Target, the chemoreceptor glutamine deamidase CheD of Bacillus velezensis: MSRAEAAVVKVGIADVQVARYPDKIRTSGLGSCVGLVLYDKDKQTAGLVHVMLPDSGLSKTAELNRAKYADTAVKMTIDMLLKAGCRKFALKAKLAGGAEMFKFKMTNDLMKIGPRNVAAIKEQLSLYNIPVISEDTGGSSGRTIEFEPKSCMLHIRTVKQGETTI

Starting nanobody binder, numbered sequentially: DVQLVESGGGLVQAGGSLRLSCAASGFTSSFAISYWGRQAPGKGREWVSGIIEVSGRTAYASSVKGRFTISRDNAKNTLYLQMNNLKPEDTALYYCAKVDLLGDLEEYWGQGTQVTVSS

This is the structural model for those sequences.
């Protein structure tokens, strides 16, 4: 019997992937973007989507990258997990990202892409009755996150603030 | 190395107009905000106007809305601020800035261009 080594499934910007135990799933470069994990604990299966923008109305074309926008990415990730054998009622969420930093005091909410991404994702999760178990959002630091489907722990690394697990 | 160079400032009478330019080089991020900020003597920094580069959406501080127009020329990689109906309180050092919305949220800005509005 060969011993399979766990892999790390890497999720690019505006992309979505699914991983099962023993694999882990990771995304980097979460500035104003948000990494959303949806998971079924008992199936040891998770989806991770790297969301860039809050609203698909910002798309210029008929060909829509559904992973890029909060209002399409949540549904897309749910559908992928259902096809992978997850149970809709068992799905839970963890999320991280949504940072911002401006040297000049930003007085216009439209320019606050990070907080808008977080709010839009939470609105979609509420629409689908998916509870948010933990989050690490806002602030001014970029994040790399990695989720382990067996433990359901989300590991978060930031420059300067070190590591945390939620 | 990222460089932002502002130009177009000067002395103008109240009610007049100026157009500021900001030439960018070395910036490679595909996900950014460009904006203008200003700092008047003895005052804090004030955000003036911004544009979300991927969508073209613009926003303005309430103090300049209706008088200032931000725009961008993608071919020249140049940001503009058209300032009309200038008032003495618009007197400030004007900076352009770009924020990389990916990764560690790097922000770049130039040395500024002086705008002086006489009454």
């Amino acid at each position: 019997m060969s011993r399979a080594e766990a892999a790390v499934v890497k999720v690019g910007i505006a992309d979505v992937q699914v991983a099962r135990y023993p694999d882990k799933i990771r995304t980097s470069g979460l500035g104003s973007c948000v990494g959303l994990v949806l998971y079924d604990k008992d199936k040891q299966t998770a989806g991770l989507v790297h969301v860039m923008l809050p609203d698909s109305g910002l798309s210029k074309t008929a060909e829509l990258n559904r992973a890029k926008y909060a209002d399409t990415a949540v549904k897309m990730t749910i559908d992928m997990l259902l096809k992978a054998g997850c149970r809709k009622f068992a799905l839970k969420a963890k999320l991280a990202g949504g940072a911002e930093m401006f040297k000049f005091k930003m007085t216009n909410d439209l320019m606050k892409i990070g907080p808008r991404n977080v709010a839009a994702i939470k609105e979609q999760l509420s629409l689908y009755n998916i509870p948010v178990i933990s989050e690490d959002t806002g602030g001014s630091s970029g994040r790399t996150i990695e989720f382990e489907p067996k433990s359901c722990m989300l590991h978060i690394r930031t420059v300067k603030q070190g590591e945390t697990t939620i | 190395d990222v460089q932002l160079v502002e130009s177009g400032g000067g002395l103008v009478q109240a009610g007049g107009s100026l157009r500021l330019s900001c030439a960018a080089s070395g910036f490679t991020s595909s996900f950014a905000i460009s904006y203008w900020g200003r700092q008047a003597p003895g005052k804090g920094r004030e955000w003036v106007s911004g544009i979300i580069e991927v969508s073209g959406r613009t926003a303005y501080a309430s103090s300049v809305k209706g008088r200032f127009t931000i725009s961008r020329d993608n071919a020249k990689n140049t940001l503009y601020l058209q300032m009309n109906n200038l008032k003495p309180e618009d007197t400030a050092l004007y900076y352009c800035a770009k924020v990389d919305l990916l990764g560690d949220l790097e922000e770049y800005w130039g040395q500024g261009t002086q705008v002086t509005v006489s009454s």

All structures and binding outcomes here were predicted, not measured.

## Trial 1

The binder received Val99Leu and Asp104Asn in CDR3. Val99 had rested on target Phe102, and Asp104 had grazed target Gly142 and Val159. Predicted binding afterward was about unchanged, and the parent sequence stayed. Both new residues kept the same partners, as suited such conservative mutations.

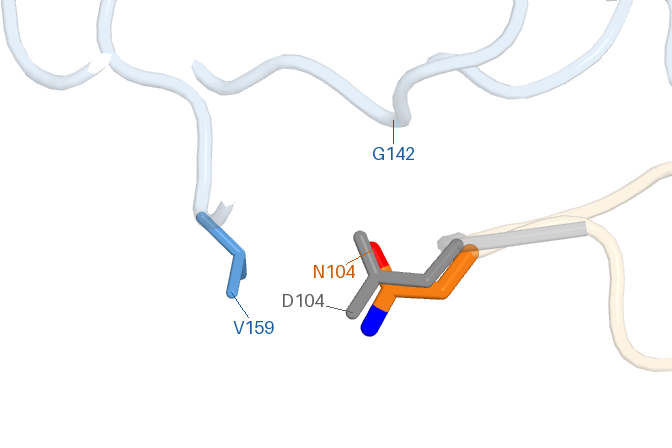
Asp104Asn near target Gly142 and Val159, with the old side chain gray, the new one orange and target residues blue. Here and below, any dashes link polar atoms that lie close in one sampled model; the text follows the consensus of the predictions, so the two can differ.

## Trial 2

Asp104Asn was paired with Ala32Tyr in CDR1, where alanine had made no stable target contact. The computed outcome was a slight loss, and neither was kept. Tyr32 found no partner either, while binder Tyr35 left target Phe102, possibly explaining the cost.

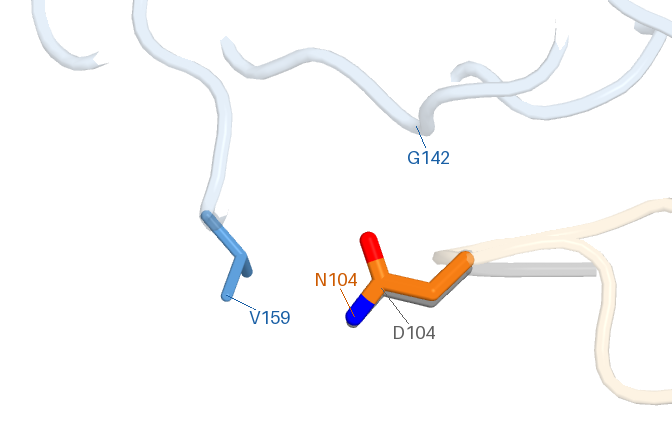
Asp104Asn beside target Gly142 and Val159.

## Trial 3

Tyr35Trp in CDR1 came with Leu101Lys in CDR3. Tyr35 had lain against target Phe102 and Phe104, and Leu101 had shared a backbone hydrogen bond with target Ser32. Their modelled effect was to weaken binding greatly, and both were dropped. The binder adopted a different pose, with Trp35 on target Lys83 and Lys101 salt-bridged to target Asp15. The original site may not have accommodated the added bulk or charge.

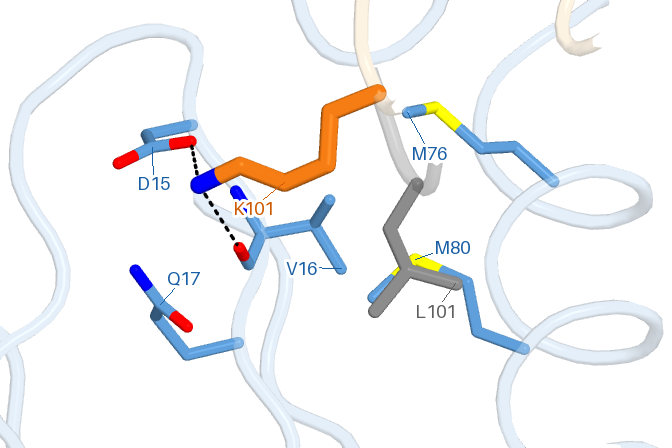
Leu101Lys near target Asp15, Val16, Met76 and Met80, with the old binder laid onto the new pose.

## Trial 4

Ala32Tyr and Asp104Asn were joined by Arg57Ser in CDR2 and Leu102Gly in CDR3. Arg57 had contacted target Leu58 and Leu110, and Leu102 had covered target Ile13. Prediction placed the set below the parent sequence, which stayed. Ser57 and Gly102 only brushed the target, and binder Gly103 lost its backbone hydrogen bond to target Gly29. Trimming these side chains probably removed useful nonpolar contact.

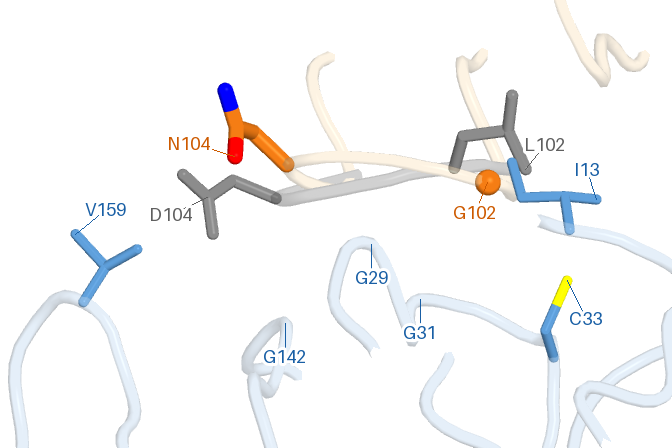
Leu102Gly and Asp104Asn with target Ile13, Gly29, Gly142 and Val159.

## Trial 5

Ala32Tyr was combined with Ile52Leu in CDR2, where isoleucine had sat against target Met111 and Ile113. The model said the interface was about as strong as before, and neither was adopted. Leu52 kept both partners, suggesting that this greasy patch accepted either isomer.

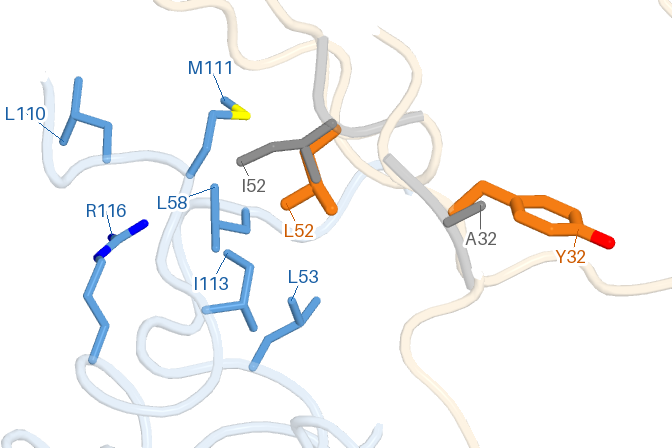
Ile52Leu and Ala32Tyr with target Leu53, Met111 and Ile113.

## Trial 6

Arg57Ile was made with Leu105Gly in CDR3. Arg57 had leaned on target Leu58 and Leu110, and Leu105 on target Gly31, Ala99 and Ser140. Predicted binding improved, and this became the parent sequence. Ile57 retained Leu58, while Gly105 merely skimmed target Met101. Removing charge beside the target leucines may have helped, as may giving CDR3 more room, but the effects were not separated.

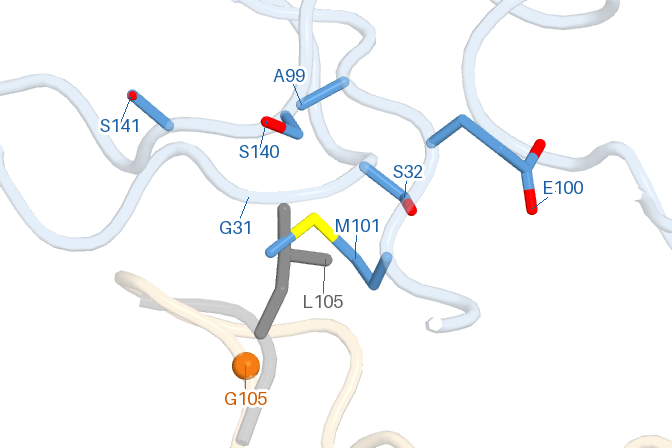
Leu105Gly with target Gly31, Ala99, Met101 and Ser140.

## Trial 7

Phe31Leu, Ser55Gln, Asp100Phe and Asp104Met spanned all three CDRs. Phe31 had nestled against target Cys33, Met52, Leu53 and Ile113, and Asp104 had by now formed a hydrogen bond to the target Gly142 backbone. Ser55 and Asp100 had made only glancing contacts. The computed outcome was a large loss, and all were discarded. Leu31 kept only Met52, Met104 lost the hydrogen bond, and binder Ile33 and Tyr35 left target Phe102. These losses apparently outweighed new hydrogen bonds from Gln55 to target Asp55 and Ser59.

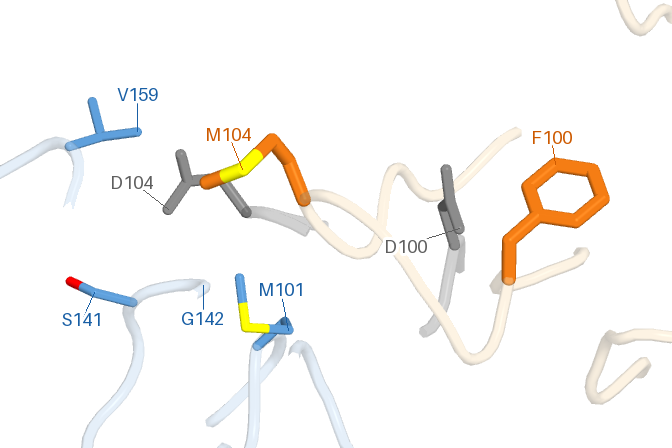
Asp104Met and Asp100Phe with target Met101, Gly142 and Val159.

## Trial 8

Val54Asp in CDR2 accompanied Val99Leu. Val54 had grazed target Leu53, and Val99 had touched target Met101 and Phe102. Their predicted effect was to strengthen binding, and both were carried forward. Asp54 made a salt bridge with target Lys68 and a backbone hydrogen bond to target Lys60, while Leu99 kept valine's partners. An acid near these lysines seemed the likelier cause, although it was not tested alone.

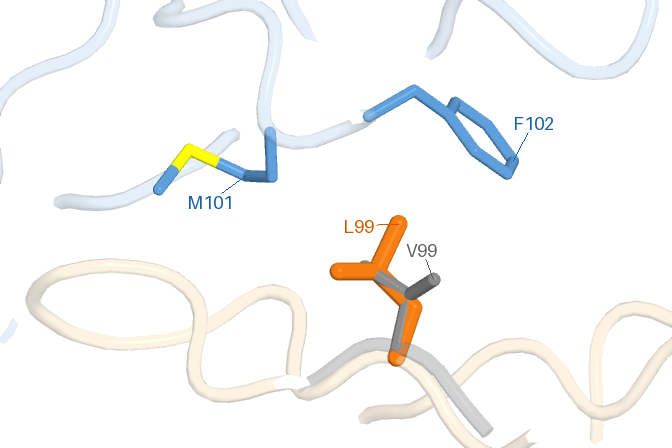
Val99Leu beside target Met101 and Phe102.

## Trial 9

The mutations were Ile52Leu, Ile57Ser, Leu99Ile and Asp104Asn. On the target, Ile52 had contacted Met111 and Ile113; Ile57, Leu58; Leu99, Met101 and Phe102; and Asp104, Gly142. Prediction placed the variant below the parent sequence, which stayed. Ile99 held its partners, but Leu52 lost Met111, Ser57 scarcely reached Leu58, and the hydrogen bonds to target Gly29 and Gly142 disappeared. Several small losses probably added up.

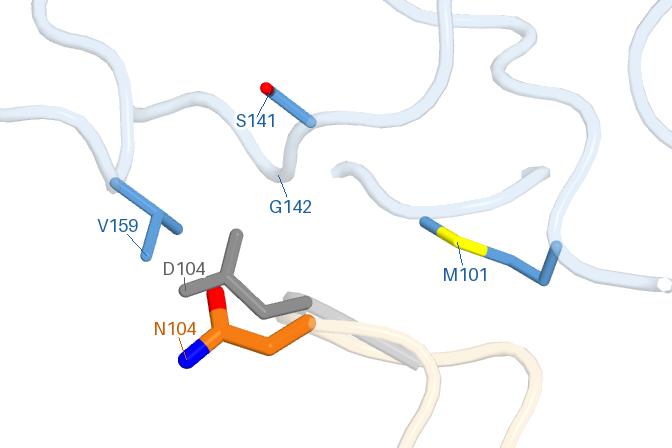
Asp104Asn near target Gly142 and Val159.

## Trial 10

Ile57Arg and Gly105Leu restored two starting residues. Ile57 had rested on target Leu58, and the Gly105 backbone had hydrogen-bonded to target Lys103. The model said the interface weakened sharply, so neither was kept. Arg57 sat near target Arg116, suggesting charge repulsion. Leu105 regained broad contact, yet binder Asp104 lost its bond to target Gly142, perhaps because the bulk displaced the loop.

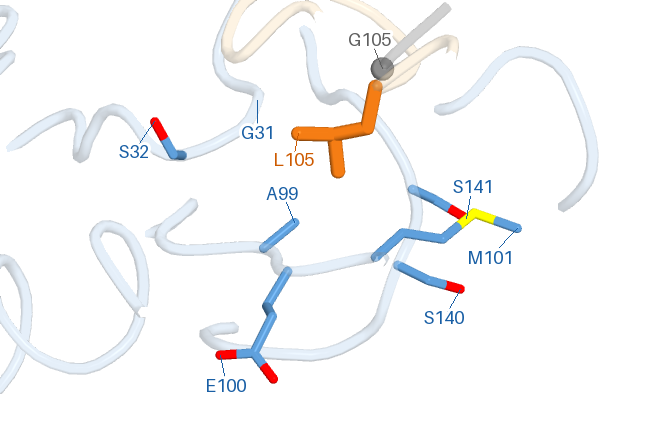
Gly105Leu with target Gly31, Ala99, Glu100, Met101 and Ser140.

## Trial 11

Ala32Tyr and Asp104Asn were retried on the current parent sequence, where Ala32 lacked a partner and Asp104 bonded to target Gly142. Predicted binding was essentially unchanged, and neither was adopted. Tyr32 remained unengaged and Asn104 preserved the hydrogen bond, which apparently needed no negative charge.

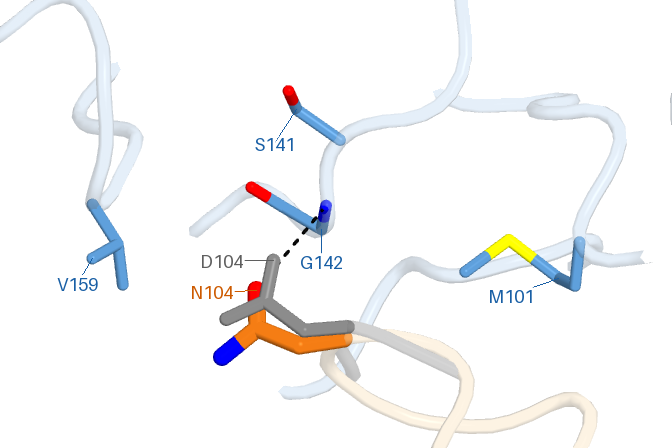
Asp104Asn with target Ser141, Gly142 and Val159.

## Trial 12

Gly56Glu and Ala59Phe in CDR2 joined Gly103Tyr and Asp104Lys in CDR3. Gly56 had brushed target Lys60, Ala59 had touched target Met111, and Gly103 and Asp104 had bonded to target Gly29 and Gly142, respectively. The computed outcome was a large loss, and all were dropped. Phe59 added target Leu110, but both hydrogen bonds vanished and binder Tyr35 and Trp47 left target Phe104. The larger side chains may have pushed the binder out of register.

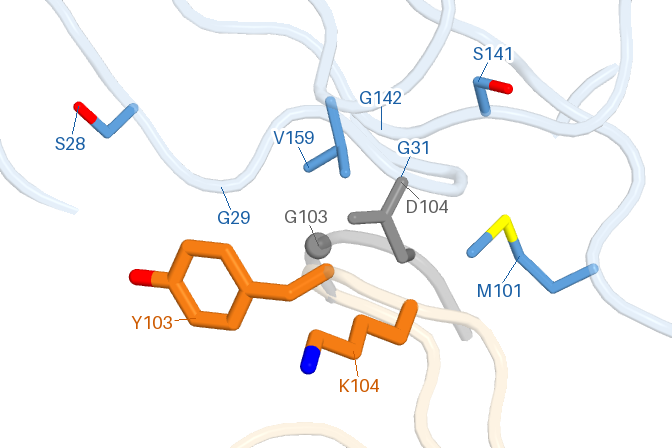
Gly103Tyr and Asp104Lys with target Gly29, Met101 and Gly142.

## Trial 13

Ser55Ala was paired with Asp104Asn. Ser55 had lain on target Leu58, with Asp104 bonded to target Gly142. Their modelled effect was to leave binding much as it was, and the parent sequence stayed. Ala55 shifted to target Leu53 and Asn104 kept the bond, so the serine hydroxyl appeared dispensable.

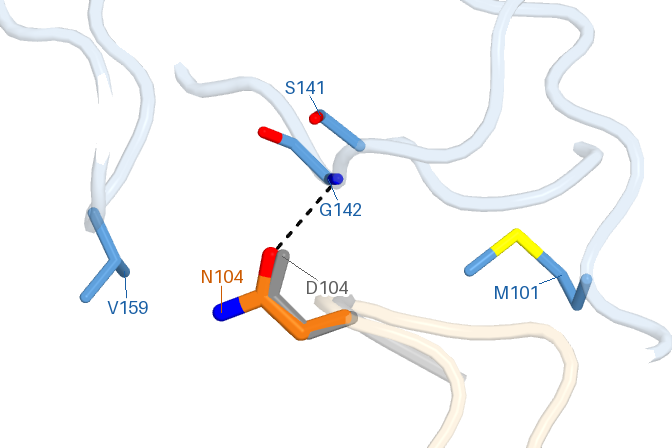
Asp104Asn beside target Met101, Gly142 and Val159.

## Trial 14

Ser30Asp in CDR1 came with Asp104Thr. Ser30 had skimmed target Ile13, and Asp104 had bonded to target Gly142. Prediction placed the pair below the parent sequence, and neither was kept. Asp30 had no stable contact and Thr104 lost the bond. Binder Gly103 switched its backbone bond from target Gly29 to Gly142, suggesting a less favorable seating of CDR3.

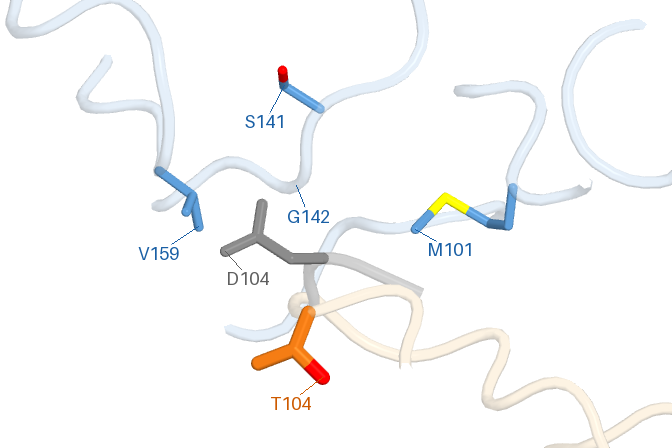
Asp104Thr near target Met101 and Gly142.

## Trial 15

Ser55Ala, Ile57Thr, Asp100Arg and Asp104Asn were combined. Ser55 and Ile57 had contacted target Leu58, Asp100 had grazed target Met101, and Asp104 had bonded to target Gly142. The model said the interface strengthened slightly, making this the parent sequence. Thr57 moved to target Leu110, the other three kept their partners, and binder Asp54 lost its salt bridge to target Lys68. The contacts did not explain the gain.

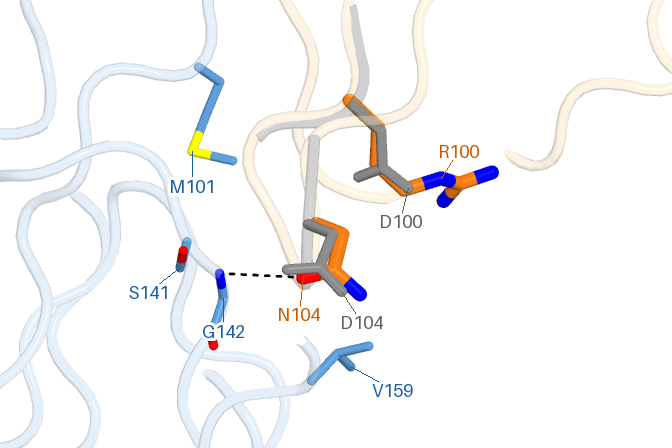
Asp104Asn and Asp100Arg with target Met101, Gly142 and Val159.

## Trial 16

Asn104Tyr and Gly105Ala altered neighbors in CDR3. Asn104 had bonded to target Gly142, and Gly105 had lightly touched target Met101 and Lys103. Predicted binding was reduced, and both were dropped. Tyr104 traded the hydrogen bond for contact with target Val159, probably a poor exchange, although Ala105 may also have constrained the loop.

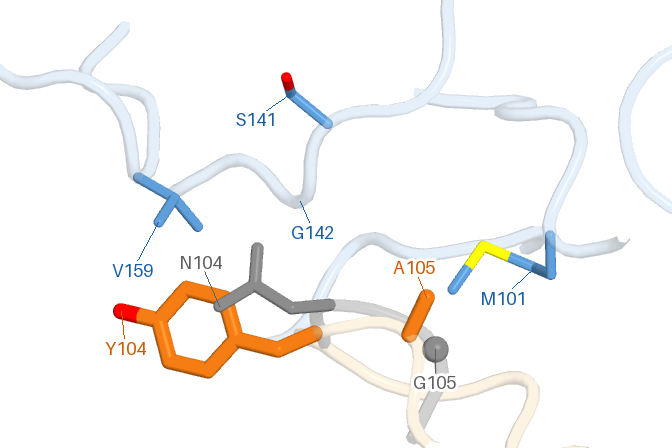
Asn104Tyr and Gly105Ala with target Met101, Gly142 and Val159.

## Final design

The best design came from trial 15 and carried Val54Asp, Ser55Ala, Arg57Thr, Val99Leu, Asp100Arg, Asp104Asn and Leu105Gly. Its predicted binding was far better than the starting nanobody's, and its interface was modelled with confidence.

Final sequence: DVQLVESGGGLVQAGGSLRLSCAASGFTSSFAISYWGRQAPGKGREWVSGIIEDAGTTAYASSVKGRFTISRDNAKNTLYLQMNNLKPEDTALYYCAKLRLLGNGEEYWGQGTQVTVSS

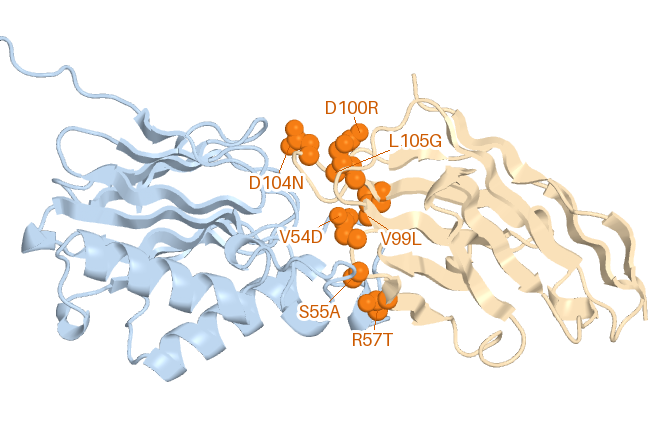
The final complex, with the target pale blue, the binder pale orange and side chains that differ from the start as orange spheres.

## What the predictions favored

The predictions favored aromatic and aliphatic side chains over CheD's nonpolar patches. Binder Ile33, Tyr35, framework Trp47 and Leu99 together covered target Met101, Phe102, Phe104 and Met111. Binder Phe31 met target Cys33, Met52 and Leu53, binder Ile52 met target Met111 and Ile113, and binder Leu102 met target Ile13.

In CDR3, they favored hydrogen bonds from binder Leu101, Gly103 and Asp or Asn104 to the backbones of target Ser32, Gly29 and Gly142, respectively, with glycine at binder position 105. In CDR2, they favored isoleucine or threonine at 57 and aspartate at 54, though its salt bridge appeared dispensable.

Disfavored binders paired Arg57 with Leu105 or Trp35 with Lys101, shrank Phe31 or Leu102, put serine at 57, enlarged Gly103, or placed anything tested besides Asp or Asn at 104. Because mutations always came in groups, each single-position preference remained an inference.